# Side-chain replacements in an antibody Fv modelled against Protein yippee-like

Target, Protein yippee-like from Bilateria (possibly a single domain): QPRLTRGATFRSYLPRCHRTYSCVHCRAHLAKHDELISKSFQGSHGRAYLFNSVVNVGCGPAEQRLLLTGLHSVADIFCESCKTTLGWKYEQAFETSQKYKEGKYIIEMSHMVKDNGWD

Starting Fv: VH: EVQLVQSGAEVKKPGSSVKVSCKASGGSFRNSTISWVRQAPGQGLEWMGGIILILGTTNYAQKFQGRVTITADESTSTAYMELSSLRSEDTAVYYCARENLKGYWINLGIMSWGQGTLVTVSS VL: NFMLTQPHSVSESPGKTVTISCTRSSGSIGRNSVYWYQQRPGSAPTTVIYRTTYRPSGVPDRFSGSIDSSSNSASLTISGLKTEDEADYYCQSFDFSLLIGVFGGGTKLTVL

Co-folded model of the target and the binder:
Amino acid sequence: QPRLTRGATFRSYLPRCHRTYSCVHCRAHLAKHDELISKSFQGSHGRAYLFNSVVNVGCGPAEQRLLLTGLHSVADIFCESCKTTLGWKYEQAFETSQKYKEGKYIIEMSHMVKDNGWD
Amino acid sequence: EVQLVQSGAEVKKPGSSVKVSCKASGGSFRNSTISWVRQAPGQGLEWMGGIILILGTTNYAQKFQGRVTITADESTSTAYMELSSLRSEDTAVYYCARENLKGYWINLGIMSWGQGTLVTVSS
Amino acid sequence: NFMLTQPHSVSESPGKTVTISCTRSSGSIGRNSVYWYQQRPGSAPTTVIYRTTYRPSGVPDRFSGSIDSSSNSASLTISGLKTEDEADYYCQSFDFSLLIGVFGGGTKLTVL
Repeated sequence: QPRLTRGATFRSYLPRCHRTYSCVHCRAHLAKHDELISKSFQGSHGRAYLFNSVVNVGCGPAEQRLLLTGLHSVADIFCESCKTTLGWKYEQAFETSQKYKEGKYIIEMSHMVKDNGWD
Repeated sequence: EVQLVQSGAEVKKPGSSVKVSCKASGGSFRNSTISWVRQAPGQGLEWMGGIILILGTTNYAQKFQGRVTITADESTSTAYMELSSLRSEDTAVYYCARENLKGYWINLGIMSWGQGTLVTVSS
Repeated sequence: NFMLTQPHSVSESPGKTVTISCTRSSGSIGRNSVYWYQQRPGSAPTTVIYRTTYRPSGVPDRFSGSIDSSSNSASLTISGLKTEDEADYYCQSFDFSLLIGVFGGGTKLTVL
């Protein structure tokens, strides 16, 4: 609801929606919707989301894997709290066009739930 | 489930060629990496080559480059390995082997093995 | 090109633990997947470890895979050995620049 006013009077507080995603198993917070880069990825169980940053995740060892877009180095990621598998982190992309993924996280939709700030 | 069924045993003369078929069932054939591995009597496993179907690429071990051809027919879900200029040293059991794509990941390993095809090269 | 070196044979008593090593001659084993295959006499191989540490469905949890980066080696560890574990074991790793897989020479496990 856009109702902010500012000036000589106290501005109205704008509602802020902090939409978040949490682990489906233990409900630990994993990511904010504001950190979502893309919904156009695929995991083993359907769609996967690419995030700029995540919290409460641990990483396994990085290993090389081949995608249609070329060779990548990725590490599986797990919920730090309950150890459920979440997706992977891109450690390195060997094709220049794919380097935008480096340092970013994939979480499969089947492993997360929408938590706060959603209707 | 995933199953690989290979063509039957063959006896070949030196200098000839052999073509072994490998029919896959279960899962998407296009999402497979198919490898060919041989094992001479009393010897270990030897990777010959493979085909990454989703990419349409083939790769061969240097030892077999020029003598081996790996192809696939998506309409019949069948991969083929042809080895030419056969020698007695090519007597072996030839396996086809498969791993399916996981998500978008292309794997080069093996999760399913065919039953093997004995090729005997003798004069 | 790289080689994978395995011991030719290992033996151990039922109930004990054995570790089979797989040492890579060049390039990092830790940056590449490692697969392990079991082959009983007269049979096609079966996969017991994929992607370094994972077990296929139906493989007992007494089979495990690991990496030691300092020695550039992978290991297959089989605990609680059973006579049915007697087989040949092969490791495989990869050269992603050539898109090929390389097998180790194999290890005969004897359970006495």

The site comprised a target strand running through Gln64, Arg65 and Leu66, the adjoining loop residues Leu67 and Leu68, and nearby strand residues including Val74, Asp76 and Trp88. Target residues carry no prefix, whereas H: and L: mark the binder's heavy and light chains, each numbered sequentially. Initially, H:Ile106 and L:Arg31 formed backbone hydrogen bonds with Leu66 and Gln64, respectively.

Every structure and every verdict on binding came from computation, not measurement. Each round tested one replacement against the baseline, the best design up to that point.

## L:Tyr54Phe

In CDR-L2, L:Tyr54 hydrogen-bonded to Asp76. Removing its hydroxyl was predicted to be tolerated, without gain, and the baseline stayed. Phenylalanine made no stable contact, suggesting that the bond had contributed little.

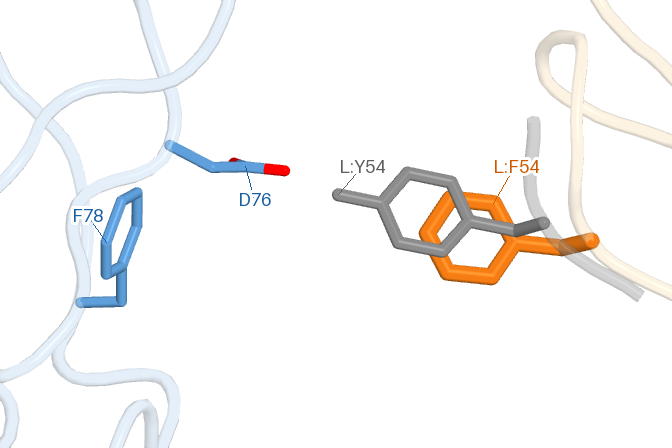
L:Tyr54Phe near Asp76 and Phe78, with the old side chain gray, the new one orange and target residues blue. Only one of the repeated predictions is pictured each time, with dashes for its possible hydrogen bonds; only those that persist from model to model count as bonds in the text.

## L:Arg51Asp

L:Arg51, also in CDR-L2, formed a salt bridge with Asp76 but lay near the positive Arg65. Reversing its charge was computed to be neutral and was not adopted. The Fv shifted, with aspartate hydrogen-bonding to His45 and L:Ser28 to Glu63, while L:Arg31 and L:Phe96 lost their contacts with Gln64. Gains and losses may have cancelled.

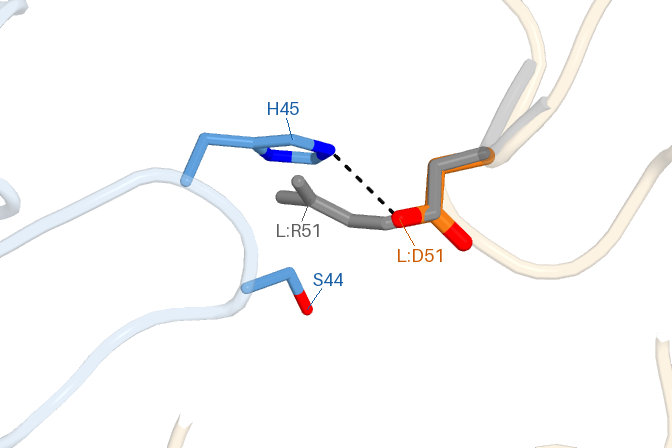
L:Arg51Asp near Ser44 and His45, with the old binder superposed on the new pose.

## H:Leu55Ile

H:Leu55 in CDR-H2 only grazed Leu66 and Leu68. The isoleucine variant matched the baseline in silico and was set aside. It held no lasting contact there, consistent with a peripheral position.

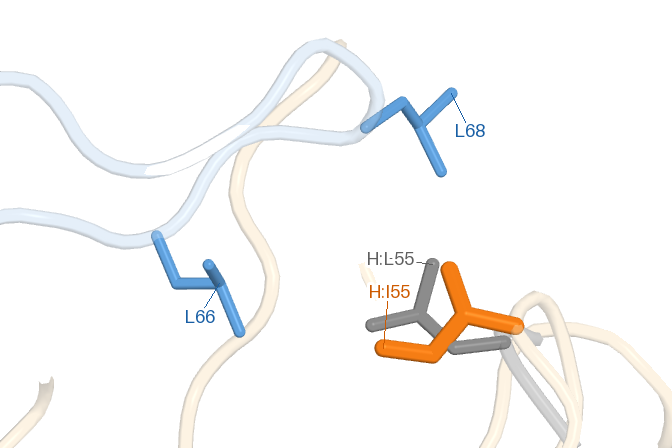
H:Leu55Ile beside Leu66 and Leu68.

## L:Phe96Ile

The CDR-L3 residue L:Phe96 rested against Gln64. Isoleucine was predicted to make little difference, so phenylalanine remained. The new side chain reached Leu66 and Leu71 as well as Gln64, but broader contact brought no computed benefit.

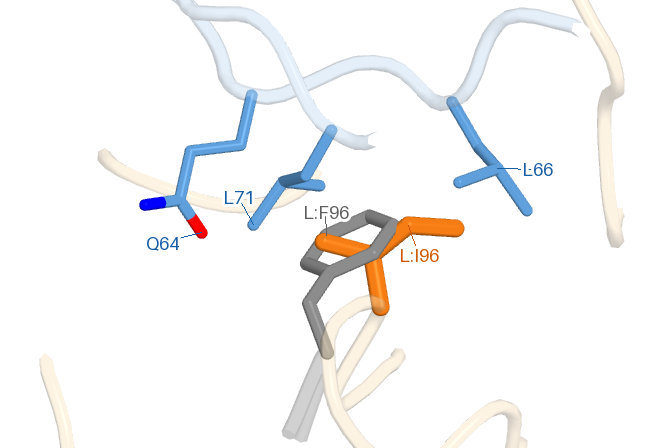
L:Phe96Ile with Gln64, Leu66 and Leu71.

## L:Arg51Lys

This round kept a positive charge at L:Arg51, the salt-bridge partner of Asp76. Lysine was computed to be neutral, leaving the baseline unchanged. It made no persistent contact, and the L:Tyr54 bond to Asp76 and the H:Trp105 contact with Val74 also disappeared. As in the other CDR-L2 rounds, the polar links to Asp76 appeared dispensable.

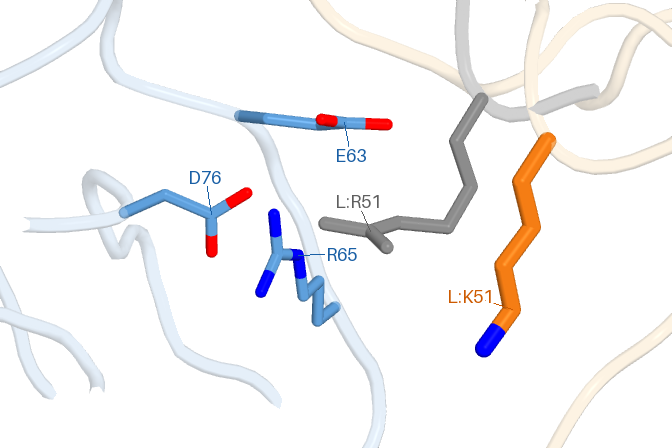
L:Arg51Lys near Glu63, Arg65 and Asp76.

## H:Trp105Tyr

H:Trp105 in CDR-H3 lay against Arg65, Leu67, His72, Val74 and Trp88. Replacement with the smaller tyrosine was predicted to be advantageous and became the baseline.

Tyrosine retained only Arg65 and Leu67. However, the neighbouring H:Tyr104 left Gln42 to hydrogen-bond with Arg65 and pack against Trp88. L:Asn32 gained a hydrogen bond to Gln64, while L:Tyr54 lost its bond to Asp76. The smaller ring probably let H:Tyr104 occupy surface that tryptophan had covered.

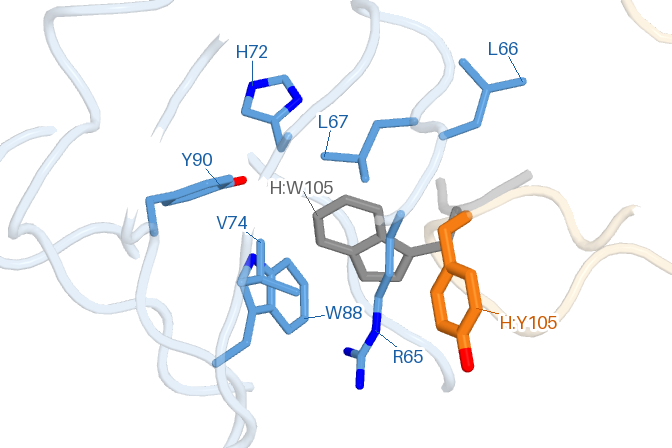
H:Trp105Tyr among Arg65, Leu66, Leu67, His72, Val74, Trp88 and Tyr90.

## L:Gly30Arg

L:Gly30 in CDR-L1 made only glancing contact with Ala62 and Glu63. Arginine was computed to be strongly unfavorable and was discarded. The variant had no reliable pose. A long side chain may not fit here, or the loop may need glycine's conformational freedom.

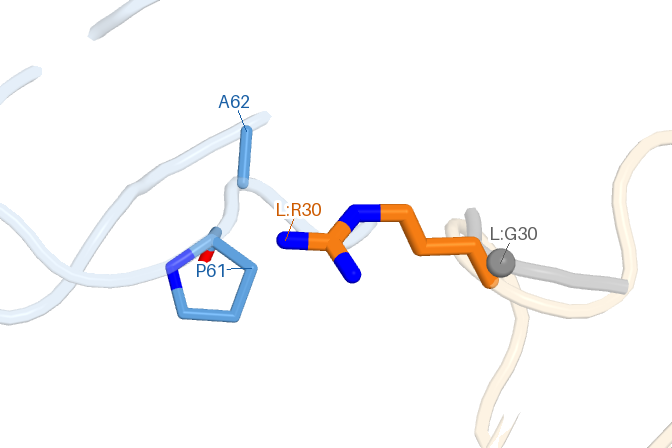
L:Gly30Arg near Pro61 and Ala62, with the variant superposed on the earlier pose.

## H:Tyr104His

H:Tyr104 now hydrogen-bonded to Arg65 and packed against Arg65, Leu67 and Trp88. With histidine, the design underperformed in silico, and tyrosine was kept. The pose was uncertain, but a shorter, more polar ring plausibly could not supply both the hydrogen bond and the hydrophobic packing.

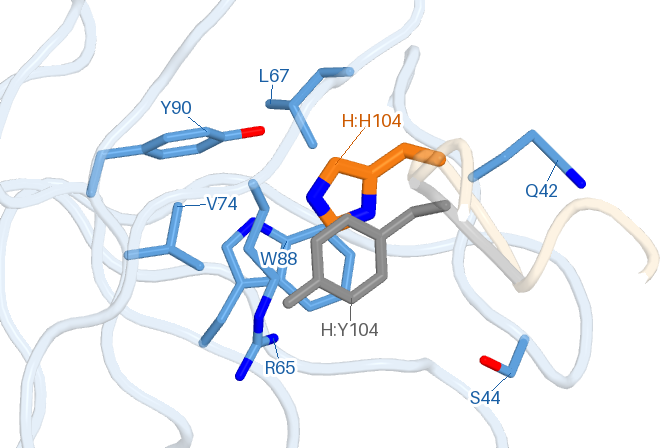
H:Tyr104His with surrounding target residues, including Arg65, Leu67, Val74 and Trp88.

## H:Ile106Met

H:Ile106 in CDR-H3 met Leu66 through both packing and a backbone hydrogen bond. Methionine was predicted to be highly advantageous and joined H:Tyr105 in the baseline.

The backbone bond persisted, although methionine itself did not pack against Leu66. Instead, H:Leu108 met Leu66 and H:Leu101 met Leu68, and L:Arg51 no longer sat close to Arg65. Removing a β-branched side chain may have let the loop settle its own leucines against those of the target.

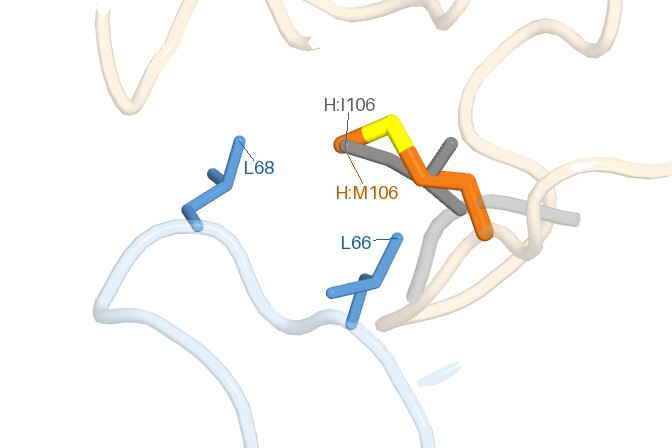
H:Ile106Met beside Leu66 and Leu68.

## H:Gly103Gln

H:Gly103 in CDR-H3 lightly brushed Ser44. Glutamine was predicted to be severely damaging and was not retained. No dependable pose emerged to explain this, though glycine may permit a turn that positions H:Tyr104.

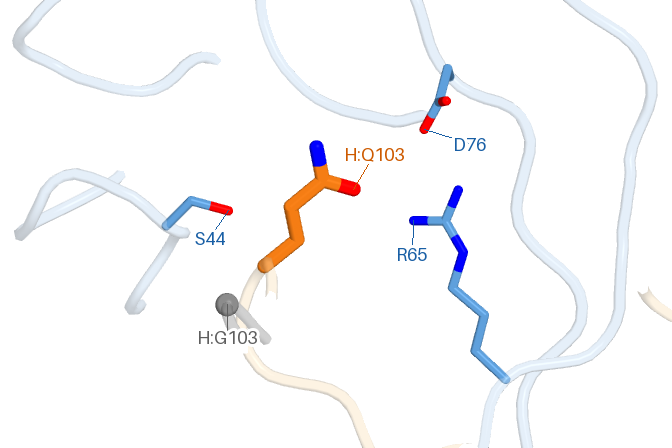
H:Gly103Gln near Ser44, Arg65 and Asp76.

## H:Tyr105Glu

In the current baseline, H:Tyr105 leaned against Arg65. Its glutamate variant underperformed by a wide margin in silico and was dropped. The Fv could not be placed with confidence. An opposite charge was apparently no substitute for an aromatic ring against this arginine.

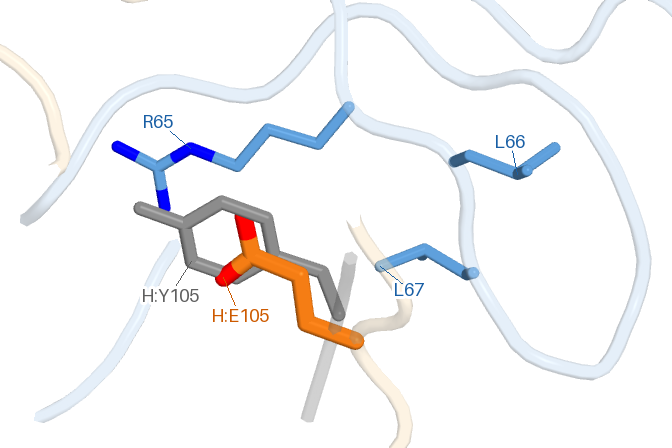
H:Tyr105Glu with Arg65, Leu66 and Leu67.

## H:Tyr105Arg

Arginine next replaced the same ring beside Arg65. The result was computed to be strongly unfavorable, so tyrosine stayed. In a shifted pose, the new arginine formed a salt bridge with Glu63 but sat near the like-charged Arg65. Backbone bonds now joined H:Tyr104 to Leu66 and H:Met106 to Gln64. H:Ile54 and H:Leu101 lost Leu68, and H:Tyr104 lost its bond to Arg65. Together, the variants suggested that an aromatic residue here helps hold the loop in register.

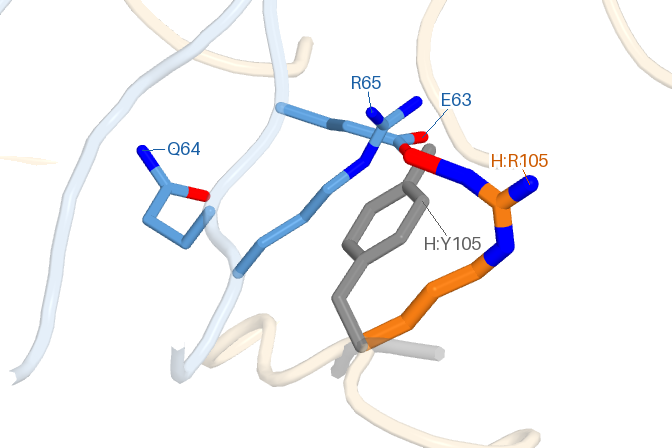
H:Tyr105Arg near Glu63, Gln64 and Arg65, with the old binder superposed on the new pose.

## L:Phe96Leu

By this round, L:Phe96 touched Gln64, Leu66 and Leu71. Leucine was predicted to be tolerated but no better, and was not carried forward. It kept those contacts, added Arg65 and made a backbone hydrogen bond to Gln64, while contacts elsewhere lapsed, including H:Ile54 with Leu68. As with isoleucine, an aliphatic side chain seemed sufficient.

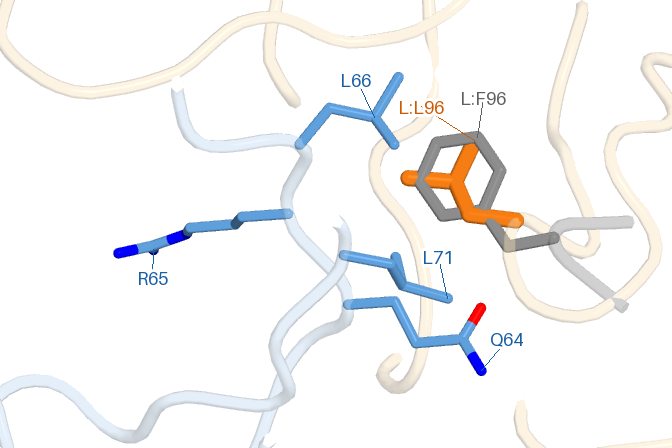
L:Phe96Leu with Gln64, Arg65, Leu66 and Leu71.

## L:Arg31Asp

L:Arg31 in CDR-L1 packed against Gln64 and paired with its backbone. Aspartate was computed to be highly unfavorable and was rejected. The backbone bond survived, but the packing did not, and H:Leu101 lost Leu68. Reduced packing, perhaps compounded by repulsion from Glu63, could explain the decline.

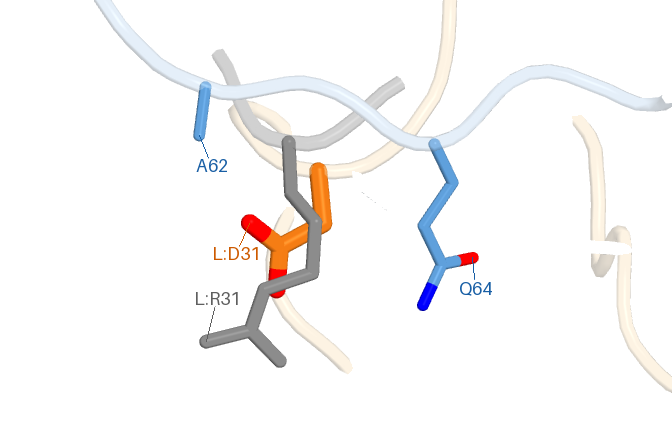
L:Arg31Asp beside Ala62 and Gln64.

## H:Asn31Asp

H:Asn31 in CDR-H1 rested on Leu68. The similarly sized aspartate was predicted to be very damaging, and the baseline stood. It made no sustained contact. H:Met106 gained Leu66 and Leu68, but H:Leu101 and H:Leu108 lost their hold on these leucines, H:Tyr104 lost Val74, and L:Arg51 again approached Arg65. The cost of burying a charge against Leu68 may have driven this rearrangement.

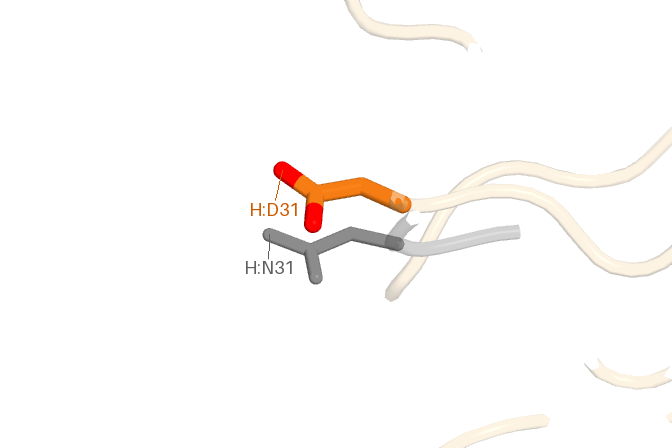
H:Asn31Asp with the old binder superposed on the new pose and no target residue near enough to draw.

## H:Ile52Trp

H:Ile52 in CDR-H2 packed against Leu66. Tryptophan greatly underperformed in silico, so isoleucine was retained. No trustworthy pose was obtained, leaving crowding by the bulky indole as only a possible cause.

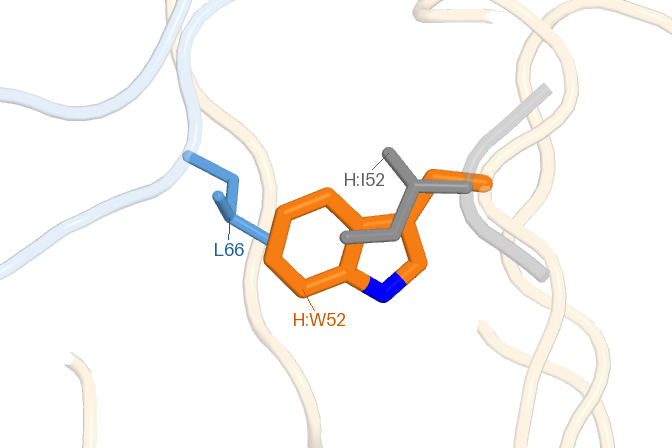
H:Ile52Trp near Leu66, with the variant superposed on the earlier pose.

## L:Gly30Tyr

Tyrosine replaced L:Gly30, which skimmed Ala62 and Glu63. This was computed to be unfavorable, and glycine remained. The ring scarcely reached Pro61 and Glu63. H:Asn107 gained a hydrogen bond to the Leu66 backbone, but H:Leu108 lost Leu66, and Gln64 lost its packing with L:Arg31 and its bond to L:Asn32. As with arginine, added bulk may have disturbed CDR-L1.

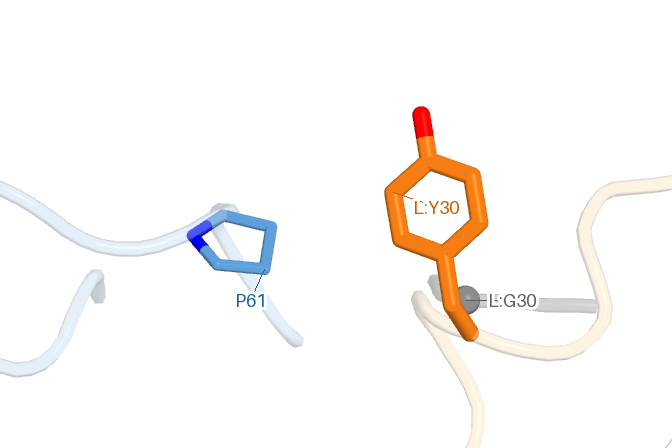
L:Gly30Tyr beside Pro61.

## The design carrying H:Trp105Tyr and H:Ile106Met

The best design combined these two CDR-H3 replacements. It far outperformed the starting Fv in silico, and its interface was modelled with confidence.

Final Fv: VH: EVQLVQSGAEVKKPGSSVKVSCKASGGSFRNSTISWVRQAPGQGLEWMGGIILILGTTNYAQKFQGRVTITADESTSTAYMELSSLRSEDTAVYYCARENLKGYYMNLGIMSWGQGTLVTVSS VL: NFMLTQPHSVSESPGKTVTISCTRSSGSIGRNSVYWYQQRPGSAPTTVIYRTTYRPSGVPDRFSGSIDSSSNSASLTISGLKTEDEADYYCQSFDFSLLIGVFGGGTKLTVL

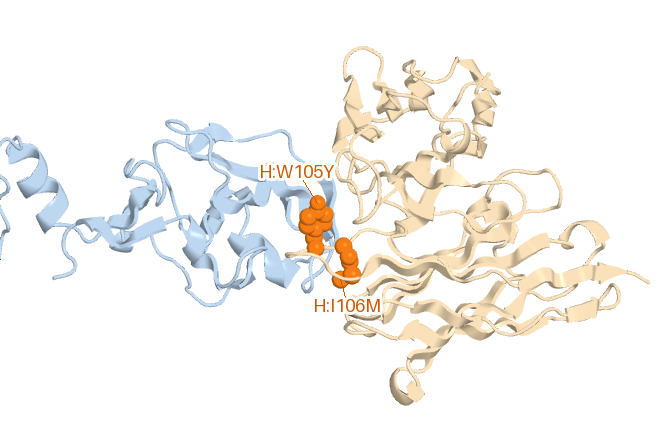
The final complex, with the target pale blue, the binder pale orange and side chains that differ from the start as orange spheres.

## What the target favored

The predictions favored backbone pairing with Gln64 and Leu66 through L:Arg31 and H:Met106, surrounded by uncharged packing. H:Ile52, H:Leu108 and L:Phe96 covered Leu66, while H:Asn31, H:Ile54 and H:Leu101 covered Leu68. Tyrosine was the preferred residue tested at H:104 and H:105, both against Arg65, and unbranched methionine was preferred to isoleucine at H:106. L:Asn32 and L:Ser33 added hydrogen bonds to Gln64 and Glu63, respectively. Both retained replacements appeared to work by improving their neighbours' contacts.

L:96 accepted other hydrophobic side chains, and the replacements at H:55, L:51 and L:54 mattered little. The predictions disfavored either charge at H:105, aspartate at H:31 or L:31, histidine at H:104, tryptophan at H:52, and sizeable side chains in place of L:Gly30 or H:Gly103.